# Editing a minibinder against an iron-molybdenum cofactor biosynthesis domain

The target is a dinitrogenase iron-molybdenum cofactor biosynthesis domain-containing protein from Eubacteriales, or possibly one domain of it. The binding site is a mostly helical surface with an adjoining loop, where hydrophobic side chains lie among aspartates and lysines.

Target sequence: MRMAISTGGRNFDKFVYARFGRSPYFLFCDSDDPQGTGDYQENPSLLGIDGAGIVVADFVAKEKVDVLITGRLGRNALKVIQAMNILAYTAPETMTLMEAIMAWKEGRLTQISESGARSSKMDVLNNV

The binder is a 63-residue minibinder that meets this site with two helices.

Starting design: SREEELAEAKRNIRMAKFMIKALQGMYARYAAKNGELKKVLEGLLKDARDLLVDQQARKAALQ

Structures and outcomes alike are computed predictions, not laboratory measurements. Each round makes one edit to the working design, the best variant so far, and is judged against it.

## Round 1: F18R

Problem: Phe18, on the binder's first helix, rests against target Ile49 and Val55. What happens when arginine replaces it?

Solution: Predicted affinity is about the same, and Phe18 stays. Arg18 touches target Ile49 but not Val55, and binder Val40 loses contact with target Val80. Arginine's hydrocarbon stem may partly stand in for the ring.

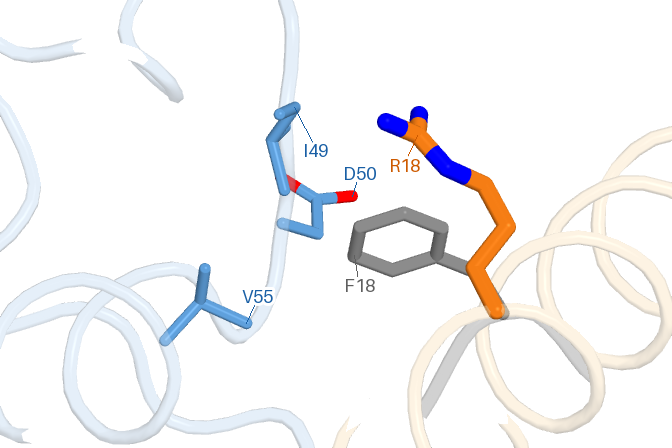
F18R near target Ile49, Asp50 and Val55, with the old side chain gray, the new one orange and target residues blue. Throughout, dashed lines are the polar contacts of just the one model drawn; the text goes by what most predictions agree on, which may be fewer bonds.

## Round 2: M26R

Problem: Met26, further along the binder's first helix, lies against target Ile54 and Asp58. How does arginine fare here?

Solution: Predicted binding is far weaker, so Met26 stays. The complex cannot be modelled reliably, leaving no new contacts to interpret. Burying a charge beside target Ile54 plausibly costs more than pairing with Asp58 could repay.

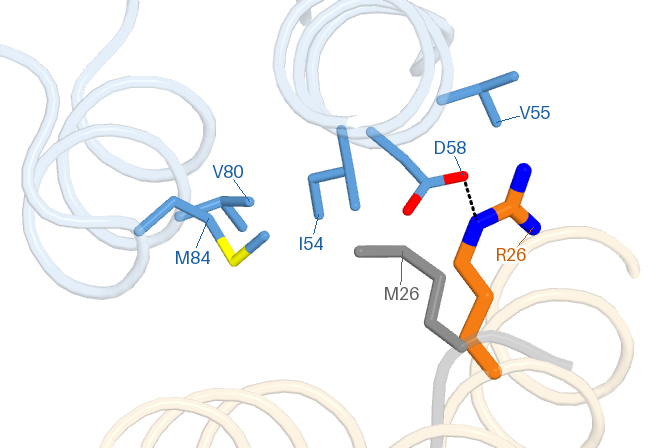
M26R with target Ile54, Val55, Asp58, Val80 and Met84.

## Round 3: F18W

Problem: Binder Phe18, touching target Ile49 and Val55, becomes tryptophan. What does a larger ring do?

Solution: Predicted affinity holds roughly level, and the edit is dropped. Trp18 contacts only target Ile49, which suggests that there is no pocket here for extra aromatic bulk to fill.

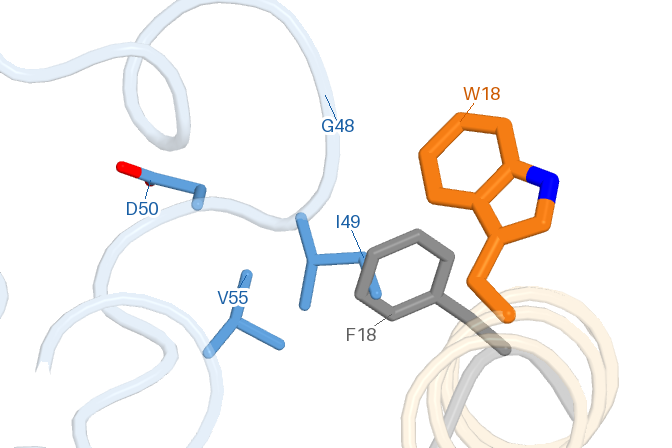
F18W with target Gly48, Ile49, Asp50 and Val55.

## Round 4: E36R

Problem: Glu36, early in the binder's second helix, sits against target Ala83. What follows when arginine reverses its charge?

Solution: Predicted affinity rises, and E36R joins the working design. Arg36 contacts target Gln82 and Ala83 and hydrogen-bonds to the Gln82 backbone. These residues lie near the end of a helix, where exposed carbonyl oxygens tend to disfavor a nearby negative charge. Removing glutamate may therefore matter more than adding the hydrogen bond.

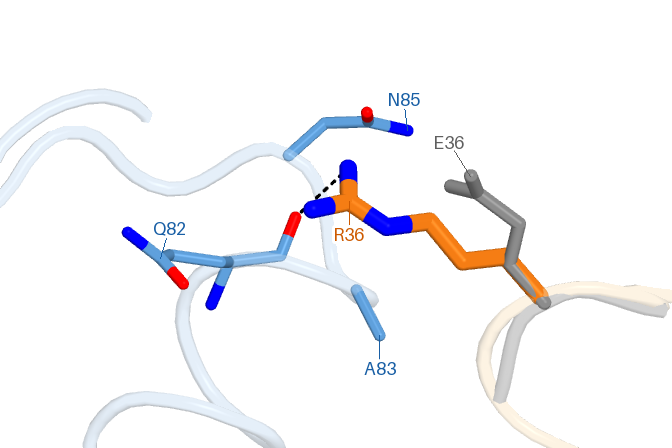
E36R with target Gln82, Ala83 and Asn85.

## Round 5: M19A

Problem: Met19, on the binder's first helix, contacts target Ile54. What is the effect of shortening it to alanine?

Solution: Predicted affinity falls, and Met19 is kept. Ala19 only grazes target Val124, while binder Leu23 now meets target Ile54. That substitute contact apparently cannot make up for methionine's long hydrophobic side chain.

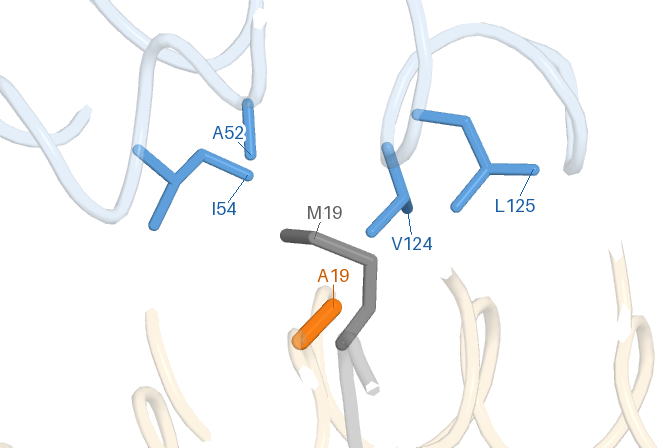
M19A with target Ala52, Ile54, Val124 and Leu125.

## Round 6: R29K

Problem: Arg29, on the binder's first helix, forms a salt bridge with target Asp58. How does lysine compare?

Solution: Predicted binding is much the same, so Arg29 remains. Lys29 keeps the bridge and sits near the like-charged target Lys62, as arginine does in the starting design. Either positive group seems able to serve Asp58.

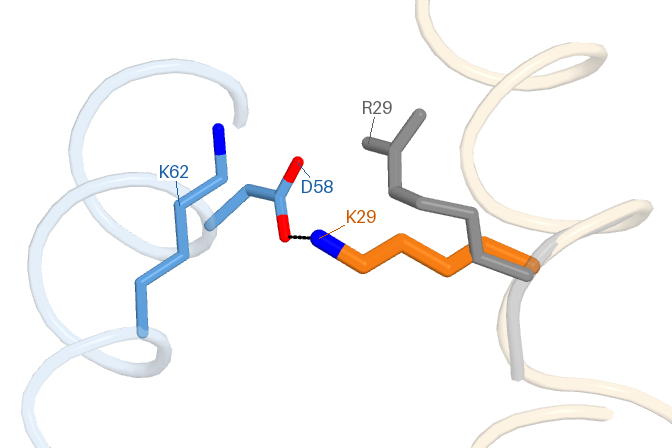
R29K with target Asp58 and Lys62.

## Round 7: K38R

Problem: Lys38, on the binder's second helix, has no consistent contact with the target. What does changing it to arginine do?

Solution: Predicted affinity is essentially unchanged, and Lys38 stays. Arg38 finds no regular partner either, so the target probably sees little difference.

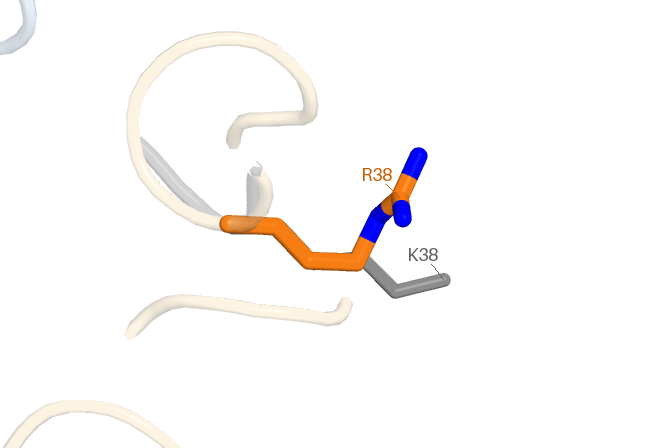
K38R, with no target residue close enough to be drawn.

## Round 8: M15K

Problem: Met15, on the binder's first helix, leans on target Leu125. What happens with lysine in its place?

Solution: Predicted binding stays about level, and the working design keeps Met15. Lys15 touches target Asp50 and Leu125, though no salt bridge appears. Its methylene chain may supply much the same packing as methionine.

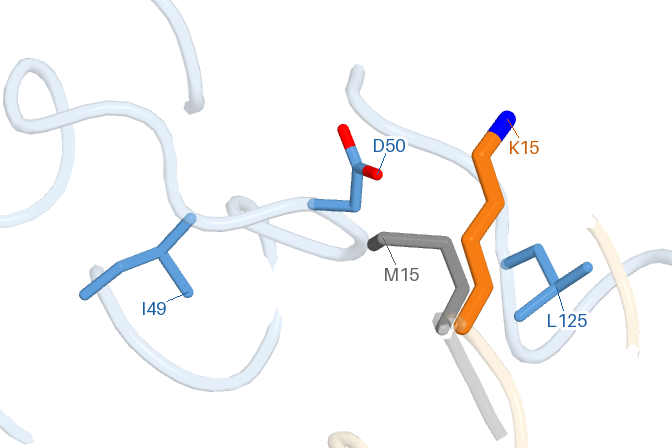
M15K with target Ile49, Asp50 and Leu125.

## Round 9: L51V

Problem: Leu51, on the binder's second helix, contacts target Leu125. How does the shorter valine fare?

Solution: Predicted binding is stronger, and L51V is carried forward with E36R. Val51 lies against target Lys121 and Met122. Elsewhere, binder Phe18 gains contact with target Asp50 and binder Leu44 with target Val124, while binder Val40 loses target Val80 and binder Lys46 nears the like-charged target Lys121. The smaller side chain may let the binder settle better against this target helix, though the mixed changes single out no cause.

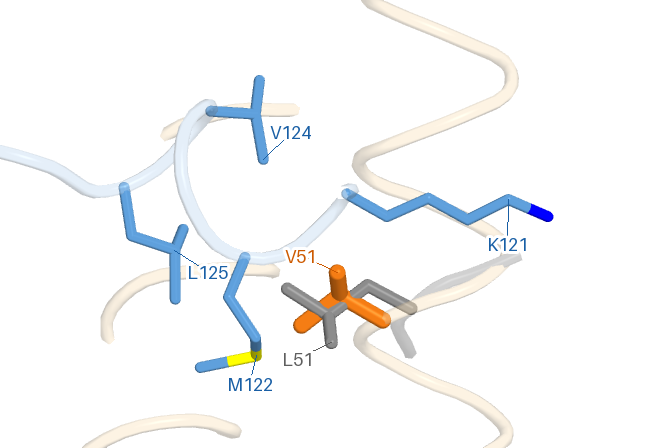
L51V with target Lys121, Met122, Val124 and Leu125.

## Round 10: R36M

Problem: Binder Arg36 touches target Gln82 and Ala83 and hydrogen-bonds to the Gln82 backbone. What if it becomes uncharged methionine?

Solution: Predicted affinity hardly moves, and Arg36 stays. Met36 touches only target Ala83, and binder Val40 regains target Val80. The hydrogen bond looks dispensable, supporting the idea that E36R helps mainly by removing glutamate.

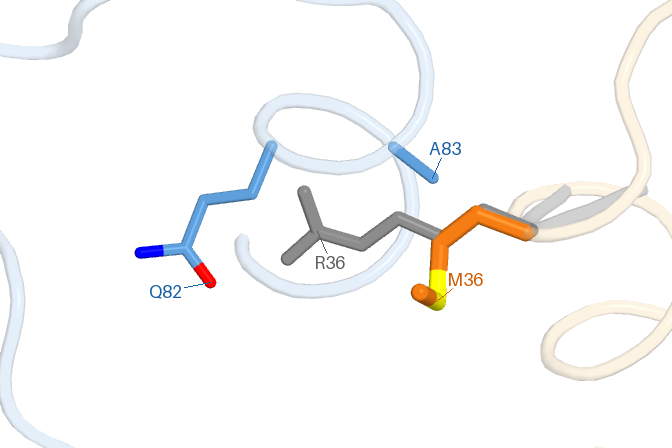
R36M with target Gln82 and Ala83.

## Round 11: D50P

Problem: The binder's own Asp50, on its second helix, lies against target Lys121 and forms a salt bridge with it. What does proline do here?

Solution: Predicted affinity is lower, so the edit is dropped. Pro50 has no lasting contact with the target. Binder Phe18, Met19 and Leu44 lose touch with target Asp50, Val55 and Val124, respectively, although binder Val40 regains target Val80. Proline removes the charge and lacks the backbone NH that stabilizes a helix, and either could contribute.

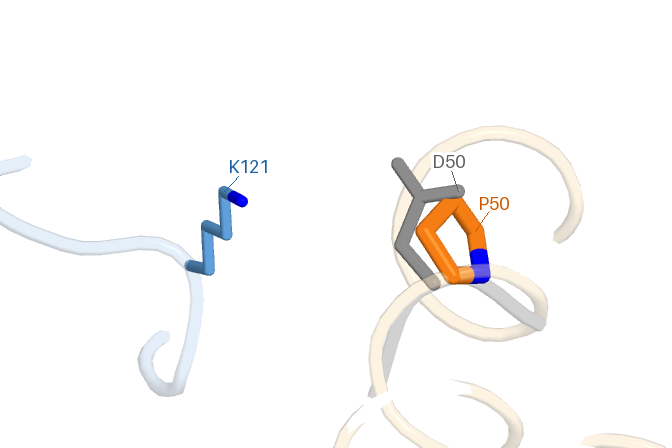
D50P with target Lys121.

## Round 12: L44K

Problem: Leu44, on the binder's second helix, contacts target Ile54, Asn76 and Val124. How does the design respond to lysine?

Solution: Predicted affinity falls sharply, and Leu44 is kept. The binder shifts, with Lys44 merely brushing target Ile54, Asn76 and Asn127. Binder Met15 and Phe18 lose target Leu125 and Asp50, respectively, and binder Asn34 loses its hydrogen bond to the target Ala83 backbone, while binder Ala22 gains target Val55. This largely hydrophobic spot probably cannot accommodate a charge.

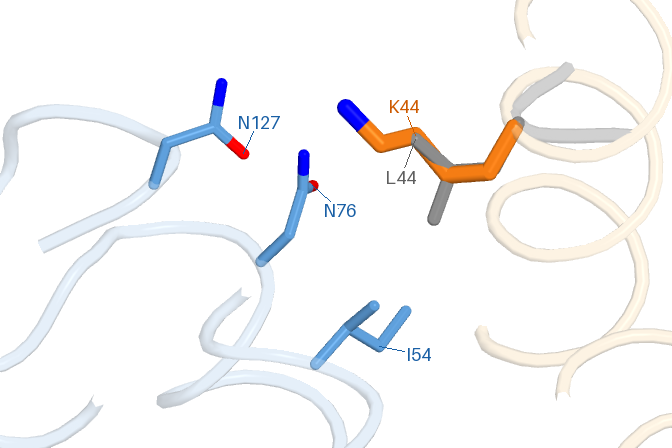
L44K, with the old binder laid onto the new pose, near target Ile54, Asn76 and Asn127.

## Round 13: D47N

Problem: Asp47, on the binder's second helix, rests against target Lys121. What comes of swapping it for neutral asparagine?

Solution: Predicted binding is about as strong as before, and Asp47 stays. Asn47 makes the same contact. The aspartate has no salt bridge to lose, which may explain why a similarly shaped amide serves equally well.

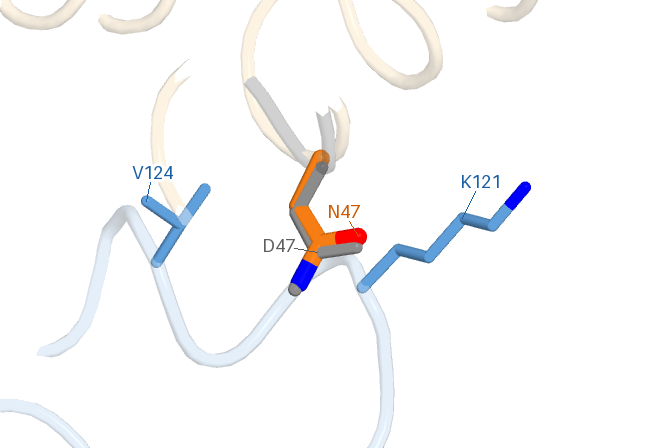
D47N with target Lys121 and Val124.

## Round 14: A22V

Problem: Ala22, on the binder's first helix, only just reaches target Val55. What happens when it grows to valine?

Solution: There is no clear change in predicted affinity, so Ala22 remains. Val22 does pack against target Val55, and the contacts do not explain why this brings no gain.

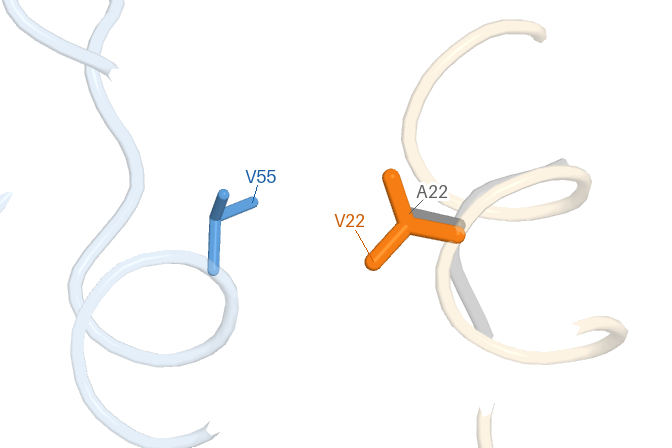
A22V with target Val55.

## Round 15: M19G

Problem: In the working design, binder Met19 now contacts target Ala52, Ile54, Val55 and Leu125. What is the result with glycine?

Solution: Predicted binding is weaker, and Met19 stays. Gly19 makes no consistent contact. Binder Phe18 picks up target Ile49, and target Ile54 trades binder Leu44 for binder Leu23. As with alanine, lost hydrophobic packing is the likely cause, and glycine may also loosen the helix.

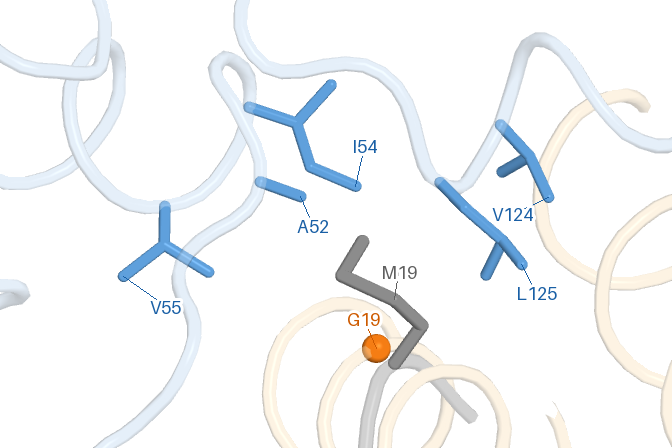
M19G with target Ala52, Ile54, Val55, Val124 and Leu125.

## Round 16: R36K

Problem: Binder Arg36, which touches target Gln82 and Ala83 and bonds to the Gln82 backbone, becomes lysine. How do the two compare?

Solution: Their predicted affinities are similar, and Arg36 is retained. Lys36 contacts only target Ala83, without the hydrogen bond. With arginine, methionine and lysine faring alike, the position seems to ask mainly for the absence of a negative charge.

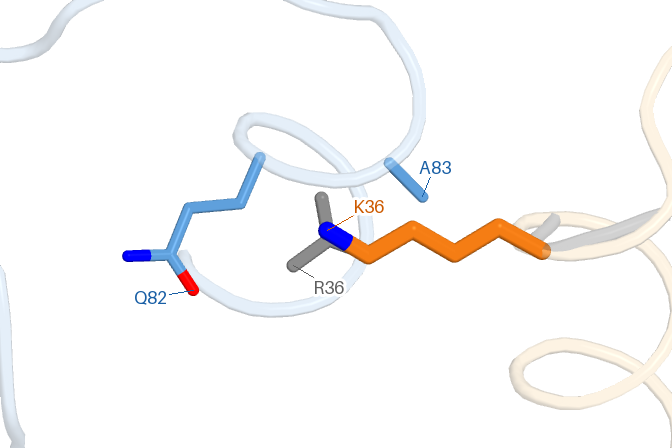
R36K with target Gln82 and Ala83.

## Round 17: F18K

Problem: Binder Phe18 now lies against target Asp50 and Val55. What does lysine do at this position?

Solution: Predicted affinity is higher, and F18K enters the working design. Lys18 rests on target Ile49 and hydrogen-bonds to the target Gly48 backbone, while binder Met19 gains target Val124. Charge alone is an unlikely explanation, since arginine makes little difference in round 1. Lysine's reach may suit the loop better, but the arginine variant lacks E36R and L51V, so the comparison is imperfect.

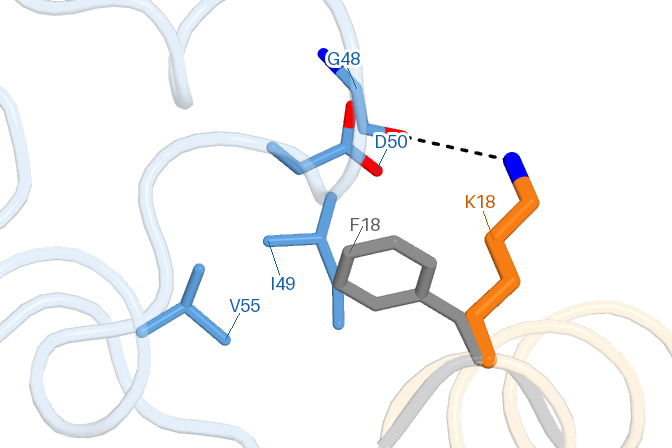
F18K with target Gly48, Ile49, Asp50 and Val55.

## Round 18: D50E

Problem: Binder Asp50 touches target Lys121 and forms a salt bridge with it. What changes with the longer glutamate?

Solution: Predicted affinity stays about the same, and the aspartate is kept. Glu50 preserves both the packing and the bridge, probably because the flexible target lysine can meet either acid.

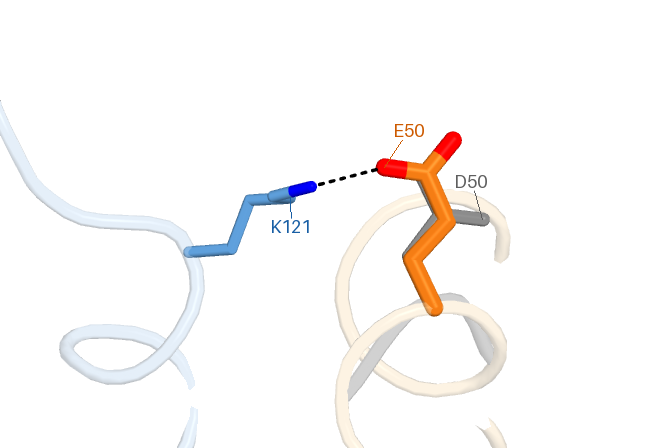
D50E with target Lys121.

## What this target wants from a binder

The best design overall carries F18K, E36R and L51V. Its predicted binding is far stronger than that of the starting design, and its interface is modelled with confidence.

Final design: SREEELAEAKRNIRMAKKMIKALQGMYARYAAKNGRLKKVLEGLLKDARDVLVDQQARKAALQ

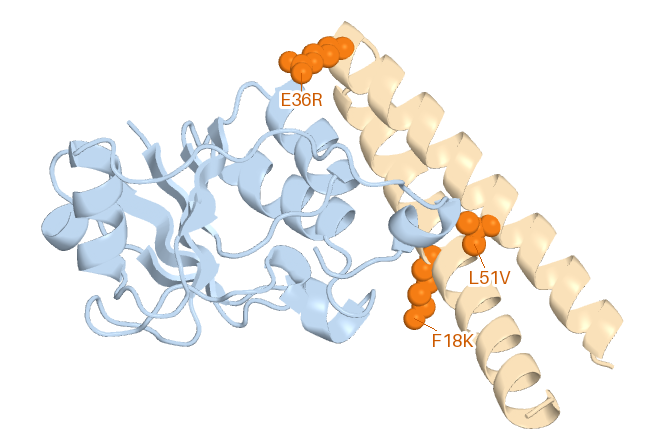
The whole final complex, with the target pale blue, the binder pale orange and the side chains that differ from the start as orange spheres.

The predictions favor a hydrophobic core of binder Met19, Met26 and Leu44, facing the surface around target Ile54. Shortening position 19 lowers predicted affinity, and the positive charges tried at 26 and 44 lower it greatly. Binder Tyr30, Asn34 and Leu37 also engage the target, but no edit tests them.

Around that core, the predictions favor lysine at binder position 18, reaching the target Gly48 backbone, and valine over leucine at 51, beside target Lys121 and Met122. At binder position 36, arginine, lysine and methionine all serve, while glutamate is disfavored. The salt bridges tolerate conservative swaps: arginine or lysine at 29 for target Asp58, and aspartate or glutamate at 50 for target Lys121.

The edits tried at binder positions 15, 22, 38 and 47 make little difference. What the predictions advise against is hollowing out the core, placing a positive charge in it, or putting proline into the second helix at position 50.